# Mutations in an antibody Fv modelled against human SH3BGRL

Target, the human adapter protein SH3BGRL: VIRVYIASSSGSTAIKKKQQDVLGFLEANKIGFEEKDIAANEENRKWMRENVPENSRPATGYPLPPQIFNESQYRGDYDAFFEARENNAVYAFLGLTAPPGSKEAEVQAKQQA

Starting Fv, with VH and VL each numbered sequentially: VH: EVQLVESGAEVKKPGSSVKVSCKASGGTFSSYAISWVRQAPGQGPEWMGGIIPILGIAKYAPKFQGRVTITADDFAGTVYMELSSLRSEDTAMYYCARDSSGWYEFDYWGKGTTVTVSS VL: QSVLTQPPSVSAAPGQKVTISCSGSSSNIGNNYVSWYQQLPGTAPKLLIYENNKRPSGIPDRFSGSKSGTSATLGITGLQTGDEANYYCGTWDSSLSAYVVFGGGTKLTVL

Predicted starting complex, target first:
Amino acid sequence: VIRVYIASSSGSTAIKKKQQDVLGFLEANKIGFEEKDIAANEENRKWMRENVPENSRPATGYPLPPQIFNESQYRGDYDAFFEARENNAVYAFLGLTAPPGSKEAEVQAKQQA
Amino acid sequence: EVQLVESGAEVKKPGSSVKVSCKASGGTFSSYAISWVRQAPGQGPEWMGGIIPILGIAKYAPKFQGRVTITADDFAGTVYMELSSLRSEDTAMYYCARDSSGWYEFDYWGKGTTVTVSS
Amino acid sequence: QSVLTQPPSVSAAPGQKVTISCSGSSSNIGNNYVSWYQQLPGTAPKLLIYENNKRPSGIPDRFSGSKSGTSATLGITGLQTGDEANYYCGTWDSSLSAYVVFGGGTKLTVL
């Protein structure tokens, strides 16, 4: 299952929009996911800190939501999601099979051929 | 580089409140965790609570839950700690401290400010 | 009455080595990173060791940290008179309220 770590209490407009963009994409494409709120749940915050790879952290400070996992496997942050969407590679980014007939499925079929 | 400067020393009566500020400079203020740690004379440090301003997350030690409020003003680059219902045991040096890694490991400390509670 | 227990004092001669222990529980040292702080007289604490055994930039390698089970140890070799200070361990306690705890401190005397 896809897990998206978010901070419901964030006062940052940029963070709110990024979280909404990721969650809205998953909803619109009927991709199953769980929200993990780090603001009210300290276990979620600790887990996210422990599981975002060091090379995916900011130079200083905390890794910022949204952070995207498939089960326990780290997939990326908003920038990685955005890049995947721009390249028609969101399902691969999420570790999922693209829907038959999609542009992404066409690209995957070409690479296998 | 990073500097943390607490507001000036305070002398307070029992039962009153104190609000101490911590101005942070050097680096991105809102993405760090800022904590308040106090130290009574001759004692070890005691964590009171902390805040991650960009996430809107504040956490308090159980001992201080209900008496302490930690807030941030991102525009001013300032974190505030308010301690209410003061008693003589609250006399201490109060530090703000920054956690740059997210593991509650404080790599930058202010010089501290004294709060004295006496009749 | 500190959650983390440290010896109140240790001493050794210049050039020698010393270790300072920090004993806790599974809810703190056992499951979370340990940090160590040096506090010279009249100053704020200074981070010496983070993530159990890592040194911040500017901390010499004669300072070391380790952790085993529910105990952590700060090691100092090549003692200098400037090392006279109080030393504190710190960690996160994952019990019900989840919060930061410090040891009561160890006073190091260099004789």

None of these binders has been made or assayed; all structures and binding effects are predictions.

## VL Ala98Glu

In the predictions, VL Ala98Glu appears to compromise binding. Neither the starting Fv nor this CDR-L3 variant is placed reliably on the target, so contacts cannot explain the result. The starting Fv remains the reference, the best design so far, from which each candidate is made.

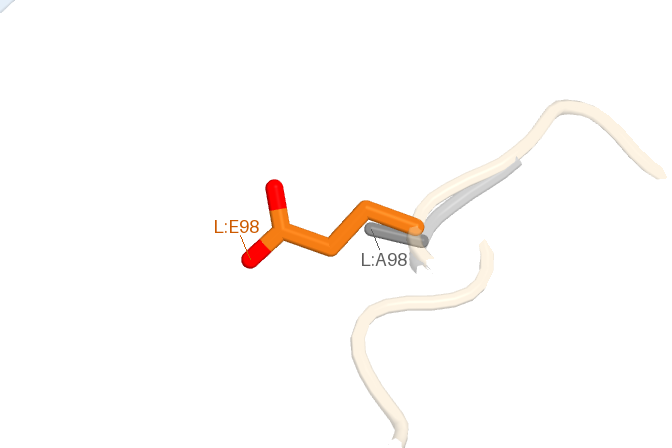
VL Ala98Glu, with the earlier binder superposed on the new pose, the old side chain gray and the new one orange; target residues, blue elsewhere, are too distant to appear. Only one of the repeated predictions is pictured each time, with dashes for its possible hydrogen bonds; the discussion ignores those that don't recur across predictions.

## VL Asn32Asp/Val100Glu

Following VL Asn32Asp/Val100Glu, predicted binding is reduced. The mutations add negative charge to CDR-L1 and CDR-L3, but the binding mode is still uncertain and their effects cannot be separated. The candidate is set aside.

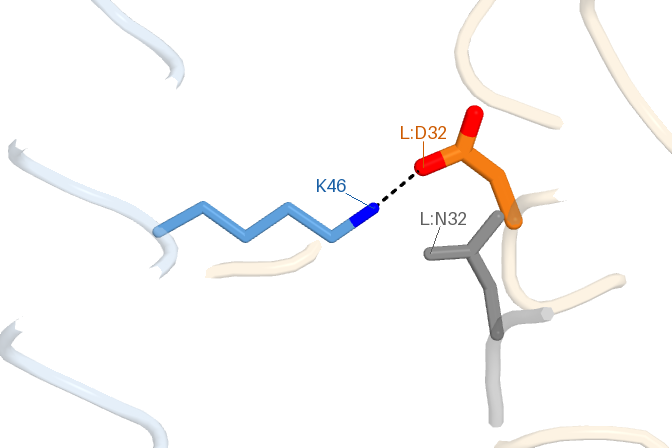
VL Asn32Asp with target Lys46.

## VH Ile54Val

VH Ile54Val is predicted to render the Fv about as potent a binder as before. It shortens a hydrophobic CDR-H2 side chain by one carbon, and no dependable pose emerges. The reference is unchanged.

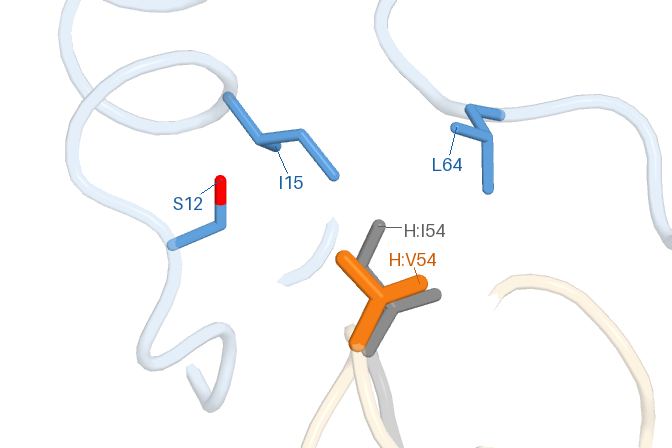
VH Ile54Val with target Ser12, Ile15 and Leu64.

## VL Ala98Asn

VL Ala98Asn seems to leave computed affinity intact. A neutral amide is apparently better tolerated here than glutamate, although the complex is too uncertain to show why. VL Ala98 is kept.

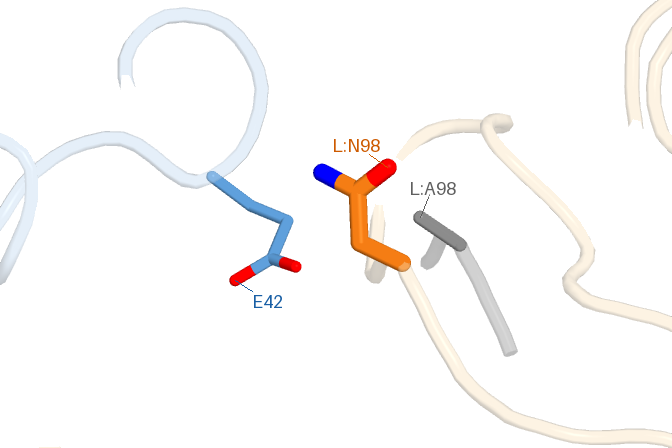
VL Ala98Asn with target Glu42.

## VH Thr28Pro/Ser31Asn/Ala58Thr and VL Asn32Asp

As modelled, VH Thr28Pro/Ser31Asn/Ala58Thr with VL Asn32Asp appears to boost binding, and the candidate becomes the reference. The Fv now adopts a defined pose, in which VL Asp32 forms a salt bridge with Lys46 on a target helix. VH Asn31, in CDR-H1, grazes the target loop at Thr60, Gly61, Tyr62 and Leu64, while VH Pro28 and Thr58 make no persistent contact.

The charge pair plausibly contributes, but no mutation is isolated. VL Asp32 fared poorly alongside VL Glu100, so it does not ensure a gain.

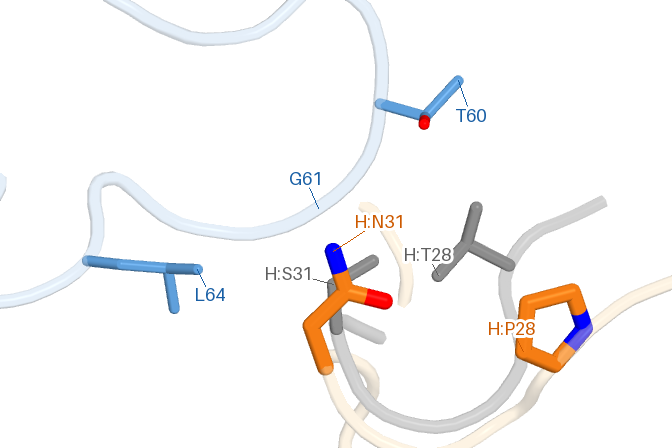
VH Ser31Asn and Thr28Pro with target Thr60, Gly61 and Leu64.

## VH Thr58Ala/Arg98Lys/Glu105Asp

Following VH Thr58Ala/Arg98Lys/Glu105Asp, predicted binding is slightly reduced. These CDR-H2 and CDR-H3 positions lack stable target contacts both before and after. Elsewhere, VH Asn31 settles against target Gly61 and hydrogen-bonds to the backbone of target Tyr62, while VL Asp32 comes close to target Glu50. Repulsion between those carboxylates may outweigh the better loop contact. The reference stands.

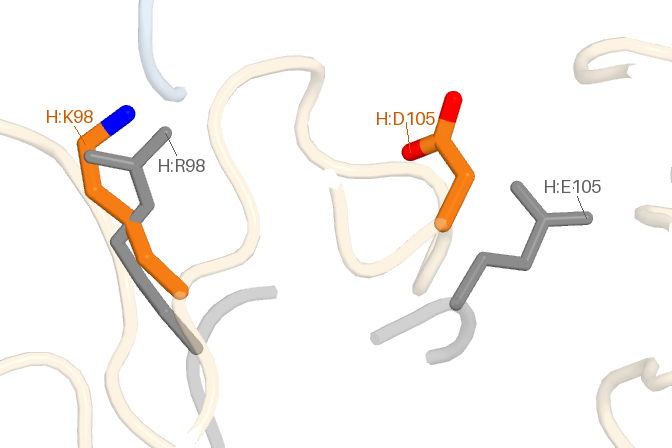
VH Arg98Lys and Glu105Asp, with no target residue near enough to appear.

## VH Pro53Thr/Ile54Leu and VL Asn31Trp

VH Pro53Thr/Ile54Leu with VL Asn31Trp is predicted to render the Fv a far less potent binder, and the defined pose is lost. In the reference, VH Ile54 lies against target Ile15 and Leu64, with a backbone hydrogen bond to target Ser10. VL Asn31 makes a backbone hydrogen bond to target Lys46.

Replacing the rigid proline and β-branched isoleucine could reshape CDR-H2, and tryptophan could crowd CDR-L1, but the cause is unresolved. None of the mutations is kept.

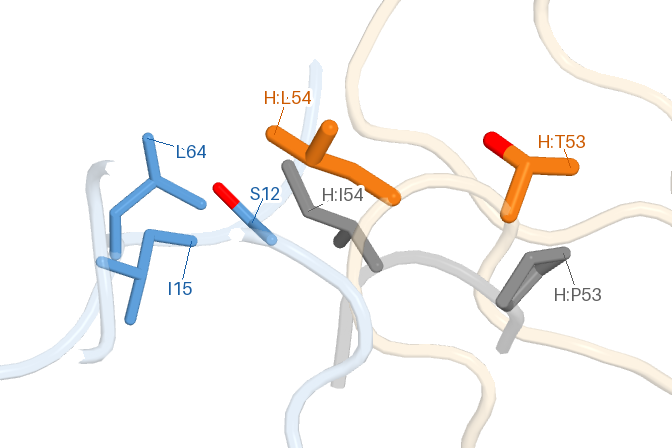
VH Ile54Leu and Pro53Thr with target Ser12, Ile15 and Leu64.

## VH Ile52Met/Arg98Lys and VL Asn31Asp/Val100Glu

VH Ile52Met/Arg98Lys with VL Asn31Asp/Val100Glu seems to enhance computed affinity, and all four mutations are carried forward. VL Asp31 keeps the backbone hydrogen bond to target Lys46 and adds a salt bridge to it. VH Met52 rests against target Arg45 and Tyr62, as isoleucine did, while VH Lys98 and VL Glu100 have no lasting target partner.

VH Asn31 engages target Gly61 and Tyr62 more closely, whereas VH Ile54 loses its packing against target Ile15 and Leu64. Extra negative charge beside the target lysine is a reasonable, though unisolated, explanation for the gain.

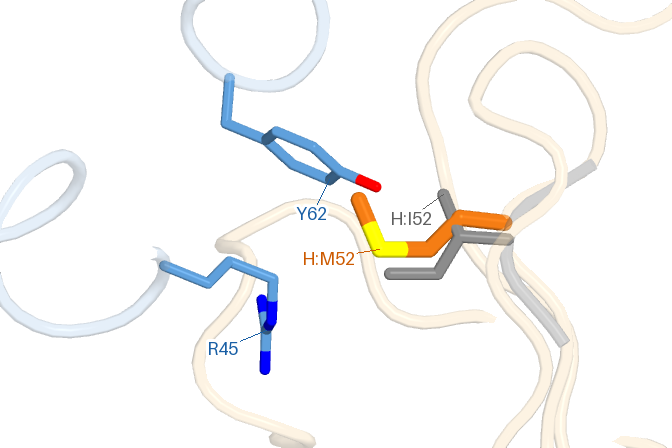
VH Ile52Met with target Arg45 and Tyr62.

## VL Glu51Asp/Lys54Arg

In the predictions, VL Glu51Asp/Lys54Arg appears to boost binding, giving a new reference. Previously, VL Glu51 had no stable contact and VL Lys54 only brushed target Glu54. Now VL Asp51 forms a salt bridge with target Arg49, and VL Arg54 with target Glu54. Both CDR-L2 mutations conserve charge, which suggests that geometry matters: aspartate holds its charge nearer the backbone, and arginine offers a broader, farther-reaching cation.

CDR-H3 also shifts. VH Ser100 gains a main-chain hydrogen bond with target Tyr62, and VH Trp103 trades packing against target Glu50 for target Arg45.

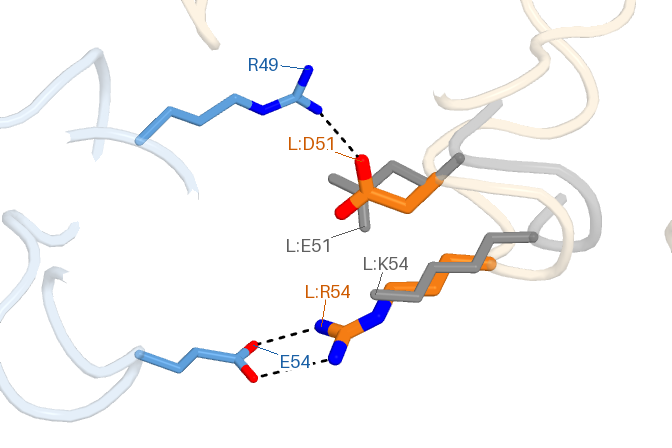
VL Lys54Arg and Glu51Asp with target Arg49 and Glu54.

## VH Gly102Asp and VL Ser94Arg

Following VH Gly102Asp with VL Ser94Arg, predicted binding is reduced, and the reference is retained. New salt bridges join VH Asp102 to target Arg57 and VL Arg94 to target Glu43, although VL Arg94 also lies against the like-charged target Lys46.

The backbone hydrogen bond at VH position 102 moves from target Arg45 to Arg49. Hydrogen bonds from VH Ser100 to target Tyr62 and from VH Tyr104 to target Arg45 disappear, as does VH Trp103 packing against target Lys46. Disturbing CDR-H3 may cost more than the salt bridges return.

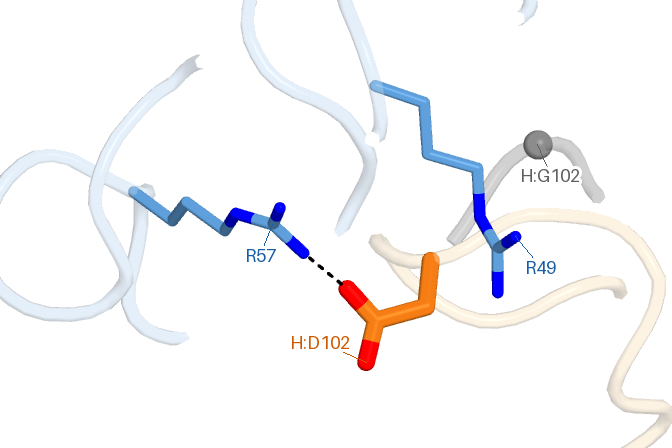
VH Gly102Asp with target Arg49 and Arg57, the earlier binder superposed on the new pose.

## VH Ser30Ile/Ile54Asn and VL Asp51Gln/Arg54His

VH Ser30Ile/Ile54Asn with VL Asp51Gln/Arg54His is predicted to render the Fv far less potent at binding, and is discarded. CDR-L2 loses its salt bridges to target Arg49 and Glu54. VH Ile30 lacks the serine's light touch on target Tyr62, and neighbouring VH Asn31 loses contacts along target Thr60 to Tyr62.

VH Asn54 preserves the isoleucine's contacts and adds a hydrogen bond to target Tyr62. The losses in CDR-L2 and CDR-H1 are therefore the likelier causes.

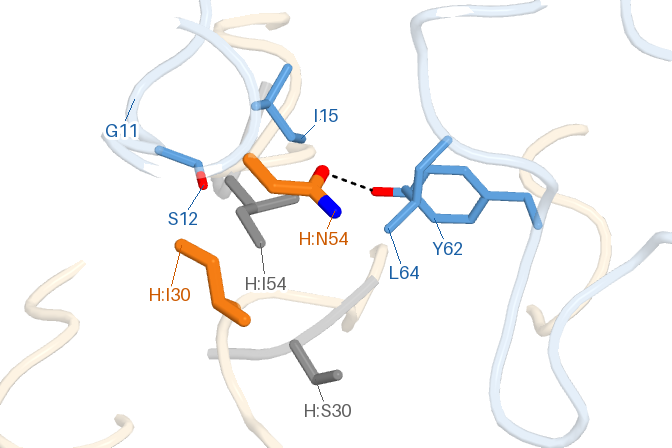
VH Ile54Asn and Ser30Ile with target Gly11, Ser12, Ile15, Tyr62 and Leu64.

## VH Ser35His/Ser101Glu and VL Ser94Arg

VH Ser35His/Ser101Glu with VL Ser94Arg seems to diminish computed affinity. VH His35 makes no persistent contact, and VL Arg94 again pairs with target Glu43 beside Lys46. VH Glu101 lies against target Gly61 without a charge partner, where serine only skimmed target Tyr62.

VH Ser100 loses its main-chain bond to target Tyr62, and VH Trp103 its packing against target Arg45. The larger, acidic residue may unsettle CDR-H3. The reference stays.

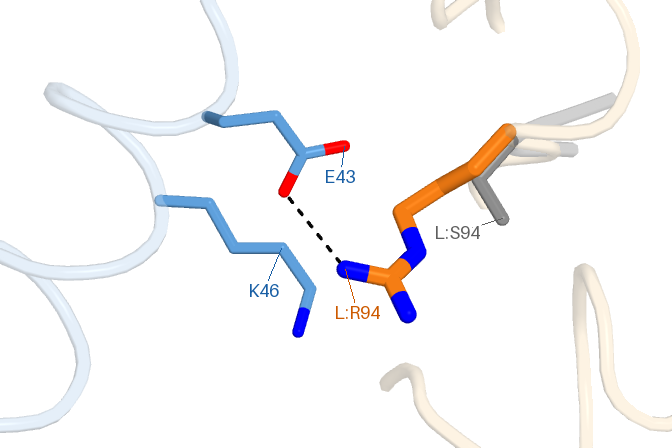
VL Ser94Arg with target Glu43 and Lys46.

## VH Ser35His/Gly50Glu and VL Ser94Arg

As modelled, VH Ser35His/Gly50Glu with VL Ser94Arg appears to compromise binding, and is not adopted. VH His35 and VL Arg94 behave much as in the preceding candidate. Unlike glycine, VH Glu50 reaches from CDR-H2 to form a salt bridge with target Arg45. That arginine, however, loses its contacts with VH Gly102 and Trp103 and now sits near the positive VH Lys59. The new pairing may displace a better arrangement.

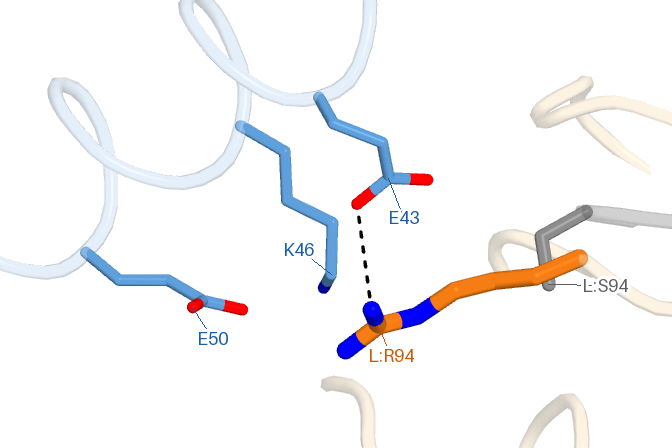
VL Ser94Arg with target Glu43, Lys46 and Glu50.

## VH Ser35His/Gly50Ser and VL Ser35Tyr/Ser94Arg

Following VH Ser35His/Gly50Ser with VL Ser35Tyr/Ser94Arg, predicted binding is enhanced, and this candidate becomes the reference. None of the replaced residues had a stable target contact. VL Arg94, in CDR-L3, now bridges to target Glu43 despite nearby target Lys46, and VL Tyr35 lightly touches target Arg49. VH His35 and Ser50 remain unengaged.

VH Tyr104 switches its hydrogen bond from target Arg45 to Glu42. VL Tyr33 leaves target Arg49 to pack and hydrogen-bond with target Glu50. The Arg94 salt bridge may pay off here because VH Ser100, Gly102 and Trp103 keep their contacts.

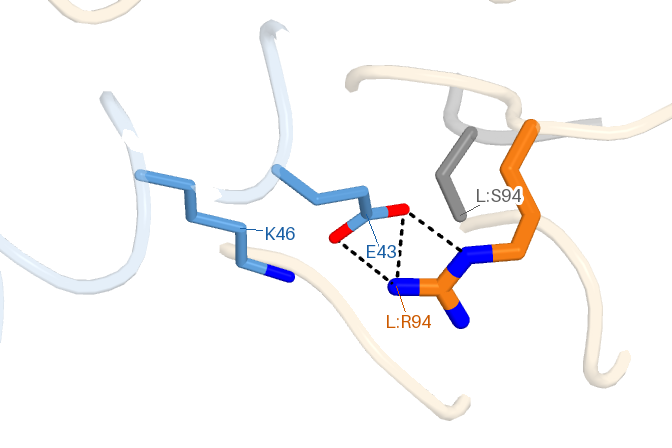
VL Ser94Arg with target Glu43 and Lys46.

## VH Ser50Gly and VL Tyr35Ser/Gly90Ala

VH Ser50Gly with VL Tyr35Ser/Gly90Ala is predicted to render the Fv neither more nor less potent at binding, so the reference is kept. Only the marginal contact of VL Tyr35 with target Arg49 is lost, and VL Ala90 adds none.

Unless that alanine compensates, the two reversions suggest that the preceding gain rests on VH His35, VL Arg94 or both. By extension, VH Glu101 and VH Glu50 are the probable liabilities in the earlier candidates sharing that pair.

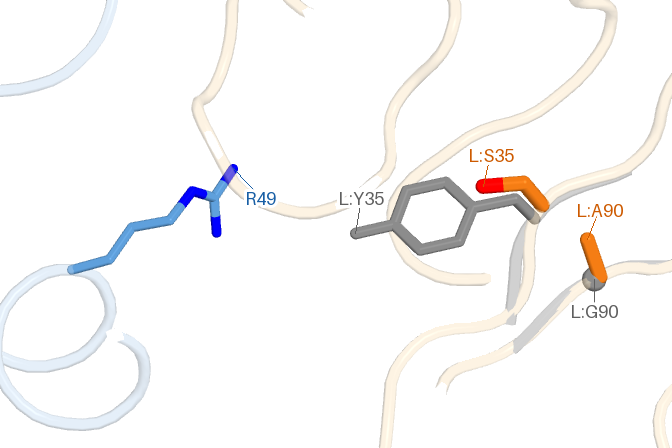
VL Tyr35Ser and Gly90Ala with target Arg49.

## VH Trp103Asn and VL Asp51Tyr

VH Trp103Asn with VL Asp51Tyr seems to diminish computed affinity greatly, and is rejected. The tryptophan spans target Glu42, Arg45, Lys46 and Arg49, whose long side chains offer aliphatic surface to a broad ring. The small asparagine only grazes target Arg49, Glu50 and Arg57, and VL Tyr51 forfeits the salt bridge to target Arg49.

VH Lys59 and Gly102 also lose their bonds to target Glu42 and Arg45, respectively. Lost packing and lost charge pairing probably both matter, in unknown proportions.

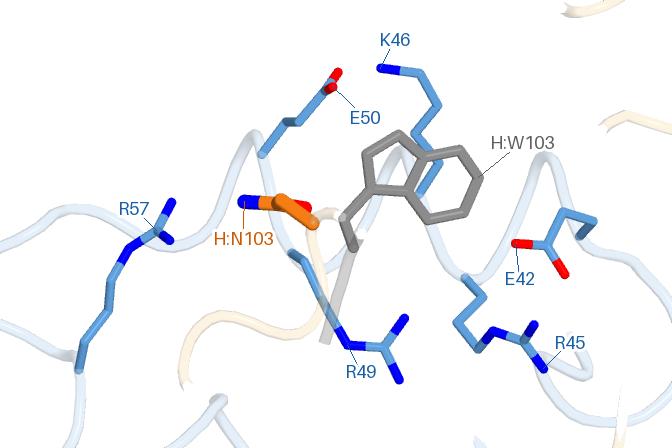
VH Trp103Asn with target Glu42, Arg45, Lys46, Arg49, Glu50 and Arg57.

## VL Asp32Glu

In the predictions, VL Asp32Glu appears to be neutral. The longer acid retains the salt bridge with target Lys46, suggesting that charge matters more than length here. VH Lys59 gains packing against target Glu42, while a few other contacts lapse, including the backbone bond from VL Asp31 to target Lys46. The reference keeps aspartate.

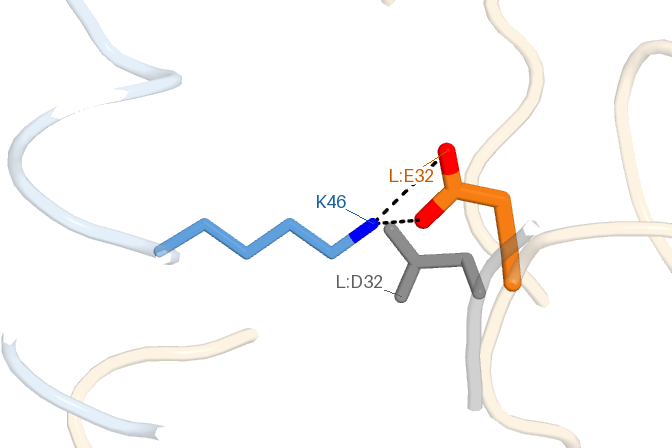
VL Asp32Glu with target Lys46.

## The resulting Fv and what the predictions favor

The best design carries VH Thr28Pro/Ser31Asn/Ser35His/Gly50Ser/Ile52Met/Ala58Thr/Arg98Lys and VL Asn31Asp/Asn32Asp/Ser35Tyr/Glu51Asp/Lys54Arg/Ser94Arg/Val100Glu. It is predicted to bind far better than the starting Fv, through a confidently modelled interface.

Final Fv: VH: EVQLVESGAEVKKPGSSVKVSCKASGGPFSNYAIHWVRQAPGQGPEWMGSIMPILGITKYAPKFQGRVTITADDFAGTVYMELSSLRSEDTAMYYCAKDSSGWYEFDYWGKGTTVTVSS VL: QSVLTQPPSVSAAPGQKVTISCSGSSSNIGDDYVYWYQQLPGTAPKLLIYDNNRRPSGIPDRFSGSKSGTSATLGITGLQTGDEANYYCGTWDRSLSAYEVFGGGTKLTVL

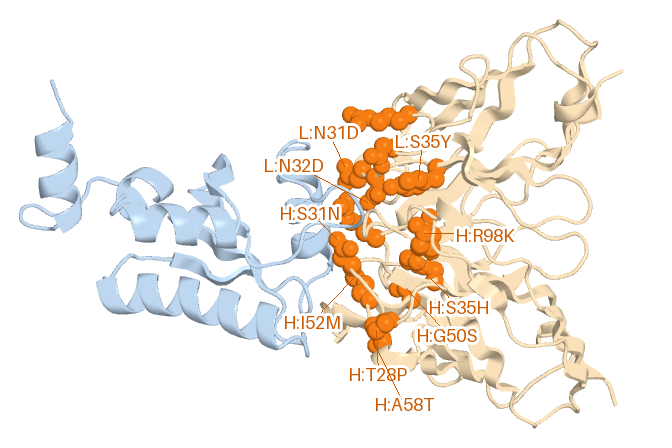
The whole final complex, with the target pale blue, the Fv pale orange and side chains that differ from the start as orange spheres.

Against the target's charged helix, the predictions favor a large aromatic residue at VH 103 surrounded by complementary charges. These include either acid at VL 32 for target Lys46, and VL Asp51 and VH Glu105 for target Arg49. Basic residues meet the target's acids: VH Lys59 pairs with Glu42, VL Arg94 with Glu43, and VL Arg54 with Glu54 just beyond the helix.

At the target's loops, the models favor backbone hydrogen bonds and hydrophobic packing. The small polar VH Asn31 and Ser100 hold the main chain at target Tyr62. VH residues 54 to 56 bond to target Ser9 and Ser10, while VH Met52 and Leu55 cover target Tyr62 and VH Ile57 covers target Ile38 and Ala39. Most of these preferences are inferred from contacts or grouped mutations.

The predictions disfavor candidates that remove the CDR-L2 charges, shrink VH Trp103, or alter VH Pro53 and Ile54 while adding bulk at VL 31. They also disfavor those with acids at VH 50, 101 or 102, where even a new salt bridge does not appear to offset the loss of existing CDR-H3 contacts.